# Mutating a minibinder against an Archangiaceae STAS domain-containing protein

The target is a STAS domain-containing protein from Archangiaceae.

Target sequence: MLSKSFANGTRTWTAPGGELRFWRPAPYVLVLRFRGSLFDIEFARIAVMAINEVVFSCPDKVDIFHDWEAMELYTSDARAELTELGLRLVTRLNSLSVLTGSNLVEMGVTMAGIKLGGIRMFNTRADFEQAVRYAVESRGGTYMPLPPE

Starting binder: RFRRFLRRLRGRGPRFVRLFFRYLRRFRDIVENDEEDYSFVEDVRDDFEERGFSEEELDDFAPLYNEFVDDHSLEELDEYD

The predicted pose of the binder on its target:
Amino acid sequence: MLSKSFANGTRTWTAPGGELRFWRPAPYVLVLRFRGSLFDIEFARIAVMAINEVVFSCPDKVDIFHDWEAMELYTSDARAELTELGLRLVTRLNSLSVLTGSNLVEMGVTMAGIKLGGIRMFNTRADFEQAVRYAVESRGGTYMPLPPE
Amino acid sequence: RFRRFLRRLRGRGPRFVRLFFRYLRRFRDIVENDEEDYSFVEDVRDDFEERGFSEEELDDFAPLYNEFVDDHSLEELDEYD
Repeated sequence: MLSKSFANGTRTWTAPGGELRFWRPAPYVLVLRFRGSLFDIEFARIAVMAINEVVFSCPDKVDIFHDWEAMELYTSDARAELTELGLRLVTRLNSLSVLTGSNLVEMGVTMAGIKLGGIRMFNTRADFEQAVRYAVESRGGTYMPLPPE
Repeated sequence: RFRRFLRRLRGRGPRFVRLFFRYLRRFRDIVENDEEDYSFVEDVRDDFEERGFSEEELDDFAPLYNEFVDDHSLEELDEYD
């Protein structure tokens, strides 16, 4: 899995199965985007690492946004990794949000929300990006638009 | 209303309906027993493939399932056999 960093503060991990990109529009906001059809354990572990880094580096509660618009399916162990992390971090998260494009993925996220005490669901990119902007600005930050790629 | 939902559901055929309630009962078991079931989504996909359902039929299943979970009581499952 290949890792890259860019001048705009984003980091990208690329593998044959897809791409995971993460960026912080504010110190207390993390956005992760998966580009690929199948989200597996390798990508889940990188997402866990990115979330832990934000939580560890930020004294305030953090907002986590998952852009899963391209995702068609995830593996059972990938789901387990992210759900278990959410349970461990329940007191450190202000919100957990997911953008979905797949009805099957949305069904699985609905189930996870029961365990995690709620997940904000988005079906349009516009609403998802507005939620990111609100998360930044409501705590005094200056919003920078999400990277187009 | 639950009765209108059942009429819409029945229009998809008895095999579809059986899988729908199988997975709703499995979901109820997870909630009532506070258990982990991380393979749920993969199992739905696999059951649809095994029984020869199309991707379009799977796409119909998920929104109906989410509607039920969001809008209806799991206690209503006992009214349907």

All structures and binding changes here come from a computational model, and none is measured.

## The binder's loop and helix 3

Q: In the starting baseline, loop residue Tyr38 lies against target Ser76, Arg79, Ala80 and Thr83 and hydrogen-bonds to Glu84. What does Tyr38→Phe do?

A: Predicted binding is reduced, and no reliable pose emerges. Losing the hydroxyl that bonds to target Glu84 may matter in this background.

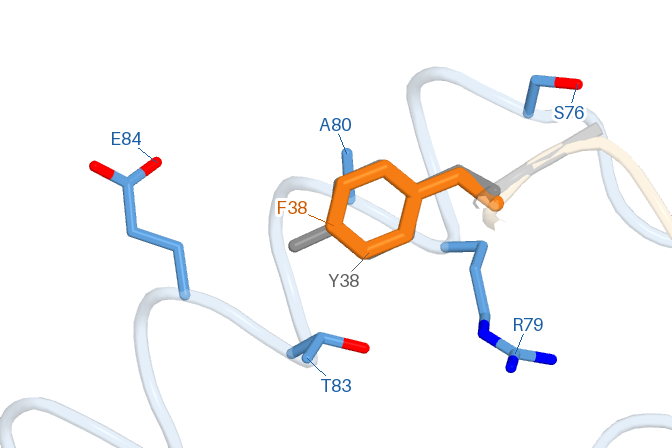
Tyr38→Phe near target Arg79 and Glu84, with the old side chain gray, the new one orange and target residues blue. The close-ups each come from a single predicted structure, whose polar contacts are dashed; some don't hold up in repeat predictions, and the text doesn't count them.

Q: Binder Glu35 makes a backbone hydrogen bond to target Lys115. How does Glu35→Trp + Tyr38→Arg, replacing the same tyrosine, fare?

A: Computed binding goes down, leaving the placement uncertain. Arginine might be repelled by target Arg79, but either mutation could be responsible.

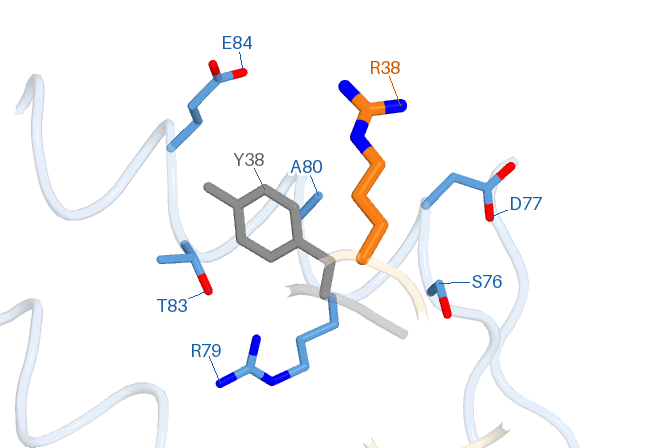
Tyr38→Arg near target Asp77, Arg79 and Glu84.

Q: Binder Phe40 rests on target Met111. What about Tyr38→Leu + Phe40→Met?

A: The pair is expected to hurt. Removing both rings may weaken packing, though there is no dependable pose to show it.

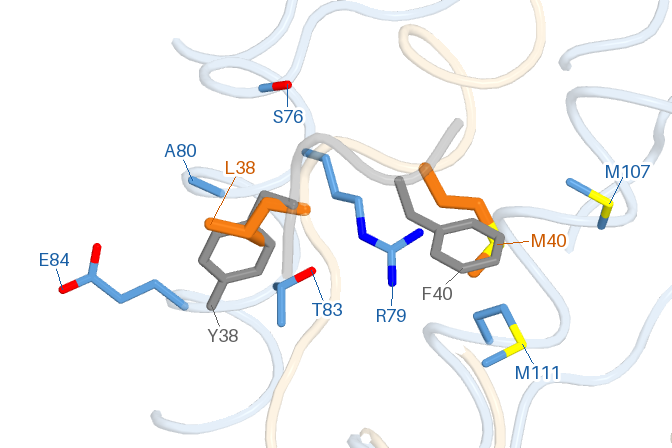
Tyr38→Leu + Phe40→Met near target Arg79, Thr83 and Met111.

## Binder helices 3 and 4

Q: Binder Val41 touches target Leu104, and binder Asn66 touches target Met107. What follows from Val41→Tyr + Asn66→Arg?

A: Predicted affinity is lower, with no clear binding arrangement. Either larger side chain could crowd the target helix.

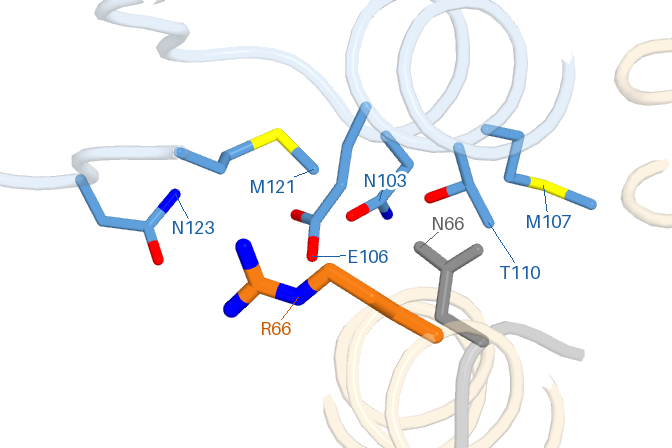
Asn66→Arg near target Asn103, Glu106 and Met107.

Q: Binder Glu42 touches target Thr75 and hydrogen-bonds to Ser76, while binder Tyr65 meets target Met107. What does Glu42→Asp + Tyr65→Phe do?

A: Predicted binding is improved, and this mutant becomes the baseline. Asp42 forms a salt bridge with target Arg79, and Phe65 reaches target Met111 as well as Met107. The charge pair, the less polar ring among methionines, or both may contribute.

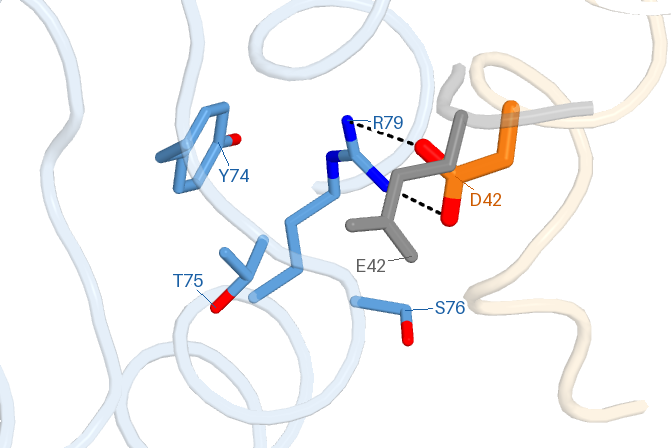
Glu42→Asp near target Ser76 and Arg79.

Q: Binder Asp70, in helix 4, has no steady target contact. Does Asp70→Arg matter?

A: Computed binding goes up, and the mutation is kept. Arg70 makes no lasting contact either. Elsewhere, binder Asp42 gains a hydrogen bond to target Ser76 while other contacts come and go, which leaves the gain without a clear explanation.

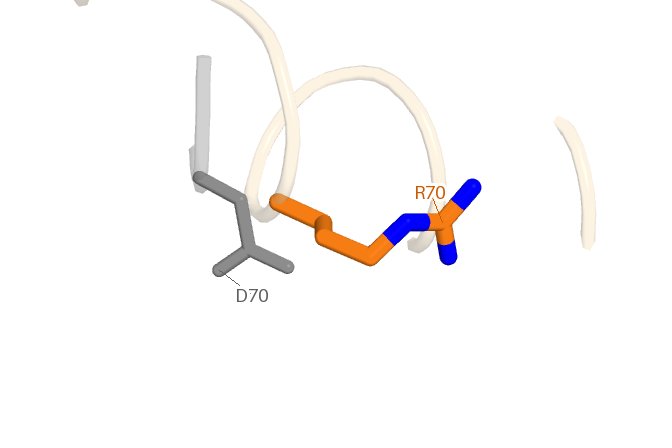
Asp70→Arg, with no target residue close enough to draw.

Q: Binder Asn66 now hydrogen-bonds to the backbone of target Asn103 and touches Glu106 and Met107. What happens with Asn66→Tyr?

A: Predicted affinity is far lower, and the binder cannot be placed reliably. The bulky ring probably fits poorly where the small amide reaches the target backbone.

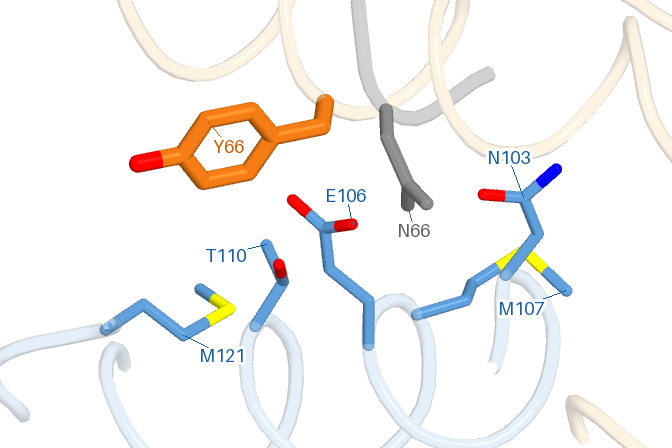
Asn66→Tyr near target Asn103, Glu106 and Met107.

Q: Binder Val41 contacts target Arg79 and Met107, and binder Phe61 also meets that methionine. How does Val41→Ala + Phe61→Met fare?

A: Computed binding goes down sharply, with no convincing pose. Trimming the valine or removing the ring may leave target Met107 poorly enclosed.

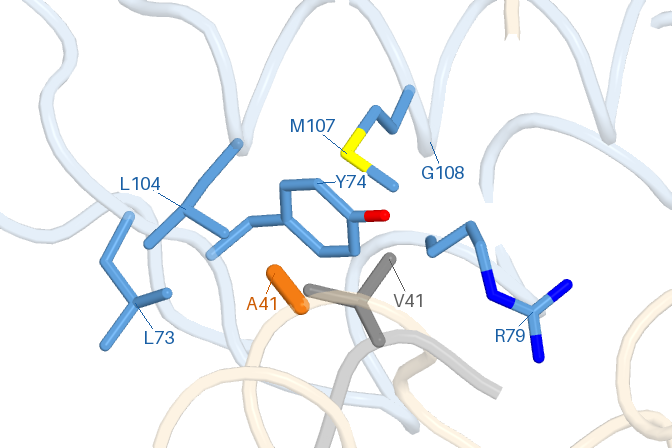
Val41→Ala near target Arg79, Leu104 and Met107.

Q: Binder Glu36 sits near the like-charged target Glu84. What about Glu36→Tyr + Asn66→Glu, which also replaces the amide bonded to target Asn103?

A: This is expected to hurt greatly, and the pose is unresolved. Glu66 could be repelled by target Glu106, although the tyrosine's effect cannot be separated out.

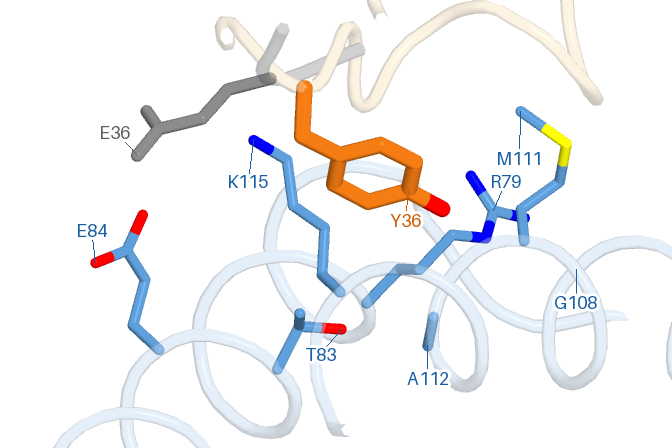
Glu36→Tyr near target Glu84, Met111 and Lys115.

## Around target Leu73 and Arg79

Q: Binder Tyr38 contacts target Arg79, Ala80, Thr83 and Glu84, and binder Arg45 lies along target Leu73 and Leu104. What does Tyr38→Asp + Arg45→Ile do?

A: Predicted binding is essentially unchanged, so the baseline stays. Asp38 keeps the backbone hydrogen bond to target Arg79 and contact with Ala80, while Ile45 still meets target Leu73. A backbone bond needs no ring, which may explain the tolerance in this background.

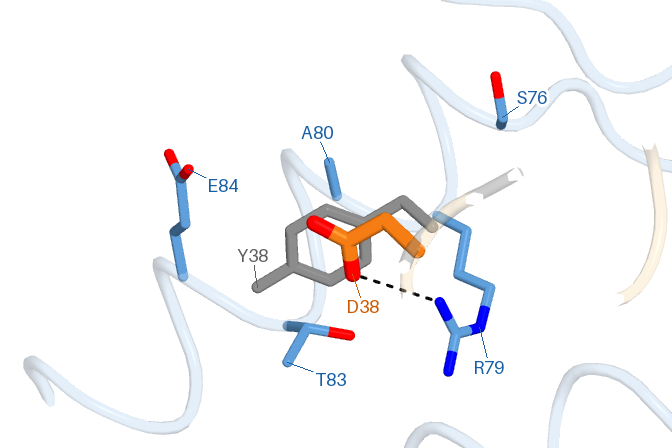
Tyr38→Asp near target Arg79 and Ala80.

Q: What about Val41→Gln + Arg45→Leu, where the binder's valine touches target Arg79 and Met107 and its arginine touches target Leu73 and Leu104?

A: Computed binding holds about level, and the mutant is not kept. Gln41 hydrogen-bonds to target Tyr74 and the Leu104 backbone, but Leu45 only grazes its neighbours and binder Asp42 loses its salt bridge. Gains and losses may cancel.

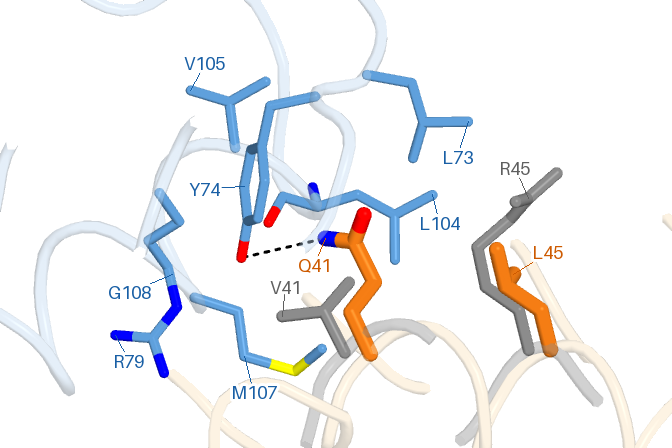
Val41→Gln + Arg45→Leu near target Leu73, Tyr74 and Leu104.

Q: Binder Asp42 bonds to target Ser76 and Arg79. What happens when it changes along with the same valine, in Val41→Thr + Asp42→Leu?

A: Predicted affinity is lower. Thr41 touches target Leu104 and Met107, and Leu42 lies against target Leu73, Thr75 and Ser76. This packing may not repay the lost hydrogen bond and salt bridge.

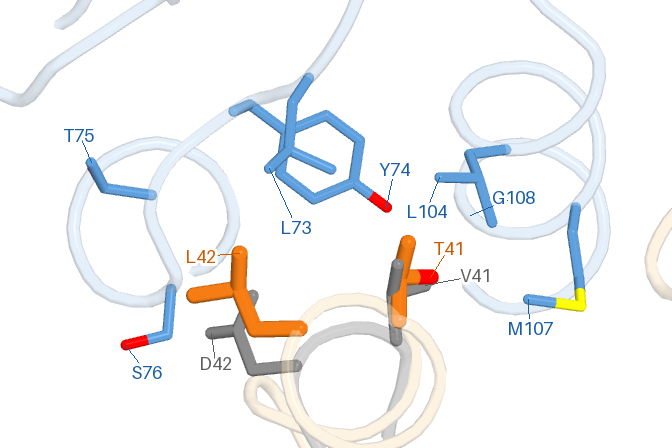
Val41→Thr + Asp42→Leu near target Leu73, Ser76 and Met107.

## Along target Asn103 to Met111

Q: Binder Ala62 sits against target Asn103 and Leu104, and binder Asn66 bonds to the backbone of that Asn103. How does Ala62→Phe + Asn66→Asp fare?

A: Predicted binding is greatly reduced. The binder shifts, with Phe62 touching only target Asn103 and Asp66 lying near target Glu106. Crowding and charge repulsion are both plausible causes.

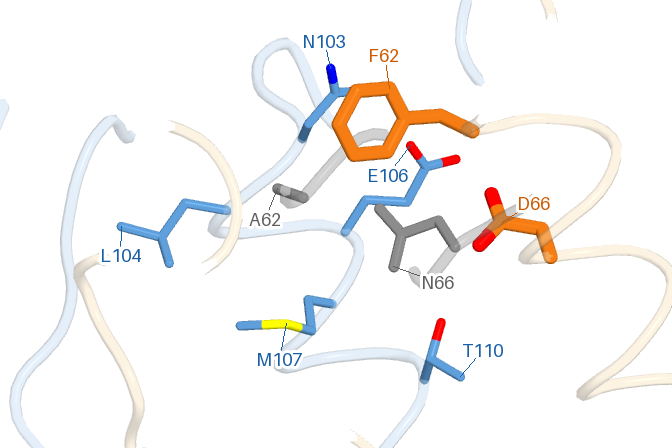
Ala62→Phe + Asn66→Asp near target Asn103, Leu104 and Glu106.

Q: Binder Glu36 neighbours target Glu84, and binder Phe65 covers target Met107 and Met111. What does Glu36→Ala + Phe65→Asn do?

A: Computed binding goes down steeply. Ala36 scarcely reaches target Glu84, Asn65 keeps only target Met107, and binder Asn66 loses its bond to the target backbone. Putting a polar amide among methionines probably costs more than easing the repulsion returns.

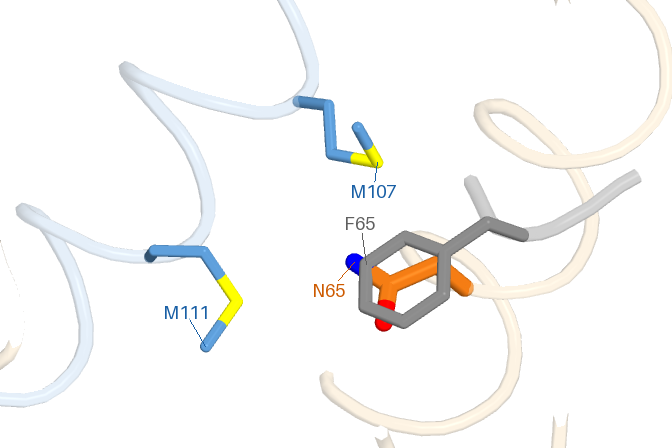
Phe65→Asn near target Met107 and Met111.

Q: Binder Ser39 brushes target Ser76, and binder Pro63 rests on target Asn103. What about Ser39→Thr + Pro63→Ala?

A: Predicted affinity is much higher, making this the baseline. Both new residues touch the target only lightly, but binder Asp59 gains a hydrogen bond to target Asn103, and binder Phe40 reaches target Met107. Replacing proline may let helix 4 settle more regularly, though the threonine could also contribute.

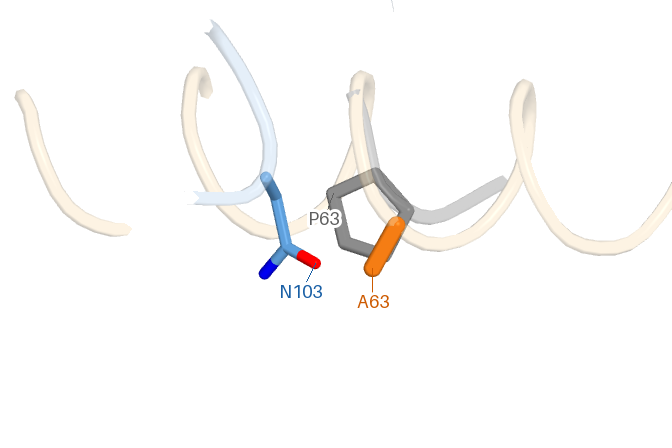
Pro63→Ala beside target Asn103.

Q: Binder Leu58 contacts target Leu104. What does Leu58→Ile do?

A: Predicted binding is about the same, and leucine stays. Ile58 meets the same residue, suggesting that either hydrophobic shape serves.

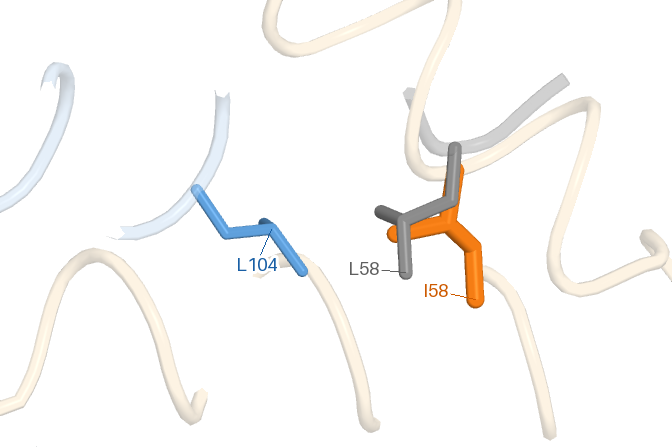
Leu58→Ile beside target Leu104.

Q: Binder Val44 touches target Met107, while binder Ala63 skims target Asn103. How does Val44→Trp + Ala63→Met fare?

A: The pair is expected to hurt badly. Trp44 contacts target Leu104 and Met107, and Met63 meets target Asn103, but binder Leu58 and Ala62 both lose target Leu104. The added bulk may wedge the surfaces apart.

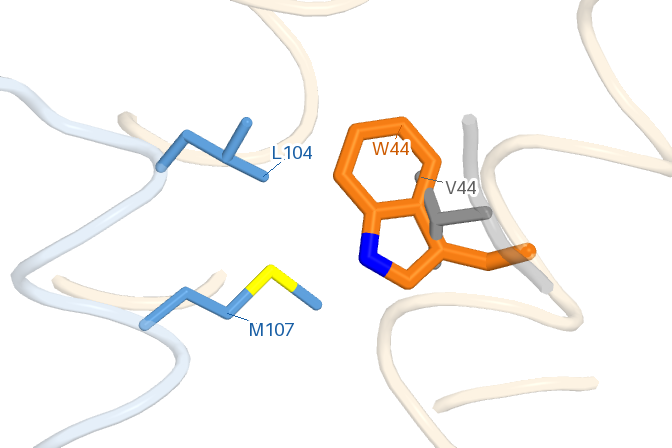
Val44→Trp near target Leu104 and Met107.

## Near target Ala80 and Glu106

Q: Binder Tyr38 now touches target Ala80 and Thr83, with a backbone hydrogen bond to Arg79. What does Tyr38→Phe do in this baseline?

A: Computed binding hardly moves, and tyrosine stays. Phe38 keeps those contacts and also lies against target Ser76 and Arg79. Unlike the starting binder, this baseline has no bond from the tyrosine to target Glu84 to lose, which may explain the different result.

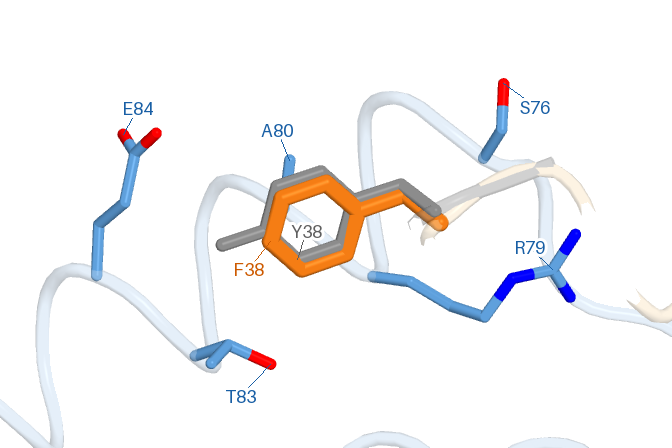
Tyr38→Phe near target Arg79, Ala80 and Thr83.

Q: Binder Arg45 touches target Leu73 and Leu104, while binder Asn66 bonds to target Asn103 and touches Glu106. What about Arg45→Ile + Asn66→Thr?

A: Predicted affinity is similar, and the baseline stands. Ile45 retains both leucine contacts, and Thr66 touches target Glu106 without the hydrogen bond. Being small and neutral may matter more at binder position 66 than the bond itself.

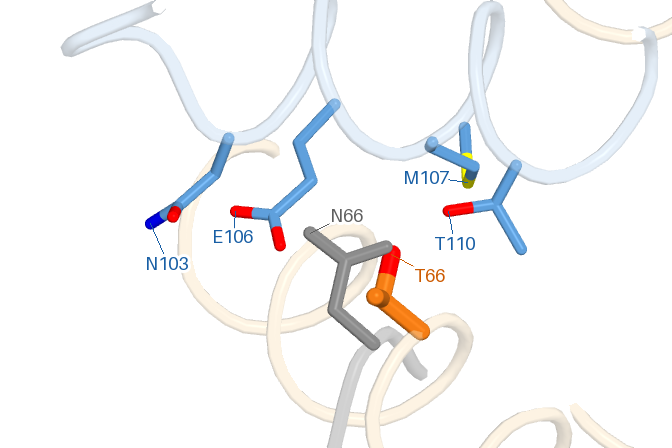
Asn66→Thr near target Asn103 and Glu106.

## The whole interface

The best design, with predicted binding far above the start, carries Ser39→Thr + Glu42→Asp + Pro63→Ala + Tyr65→Phe + Asp70→Arg.

Final binder: RFRRFLRRLRGRGPRFVRLFFRYLRRFRDIVENDEEDYTFVDDVRDDFEERGFSEEELDDFAALFNEFVRDHSLEELDEYD

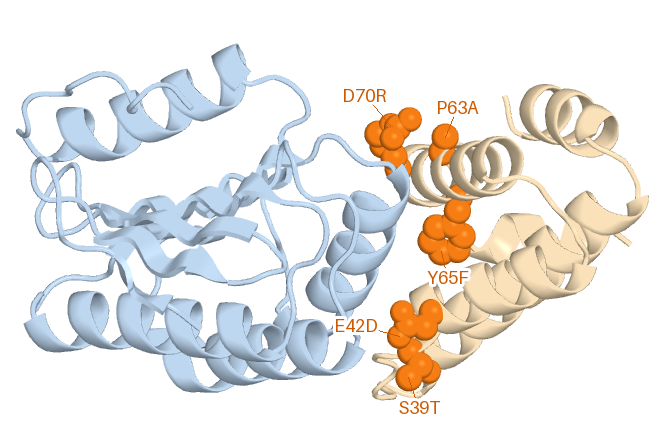
The final complex, with the target pale blue, the binder pale orange and side chains that differ from the start as orange spheres.

The predictions favor a closely fitted hydrophobic surface over target Leu104, Met107, Met111 and Ile114. The binder supplies it with phenylalanines at 27, 40 and 65, valines at 41 and 44, leucine or isoleucine at 58, and alanine at 62. At the edges, they favor binder Asp42 paired with target Arg79, and a small neutral residue at binder position 66. Binder Thr39 with Ala63, and separately Arg70, are favored despite little direct contact.

In the later baselines, binder position 38 tolerates substitutions that keep its backbone bond, and position 45 accepts aliphatic side chains. The predictions disfavor tyrosine at binder position 66. Judging only from paired mutations, they also argue against an acid there near target Glu106, a small polar residue at binder position 65, and added bulk at 44, 62 or 63.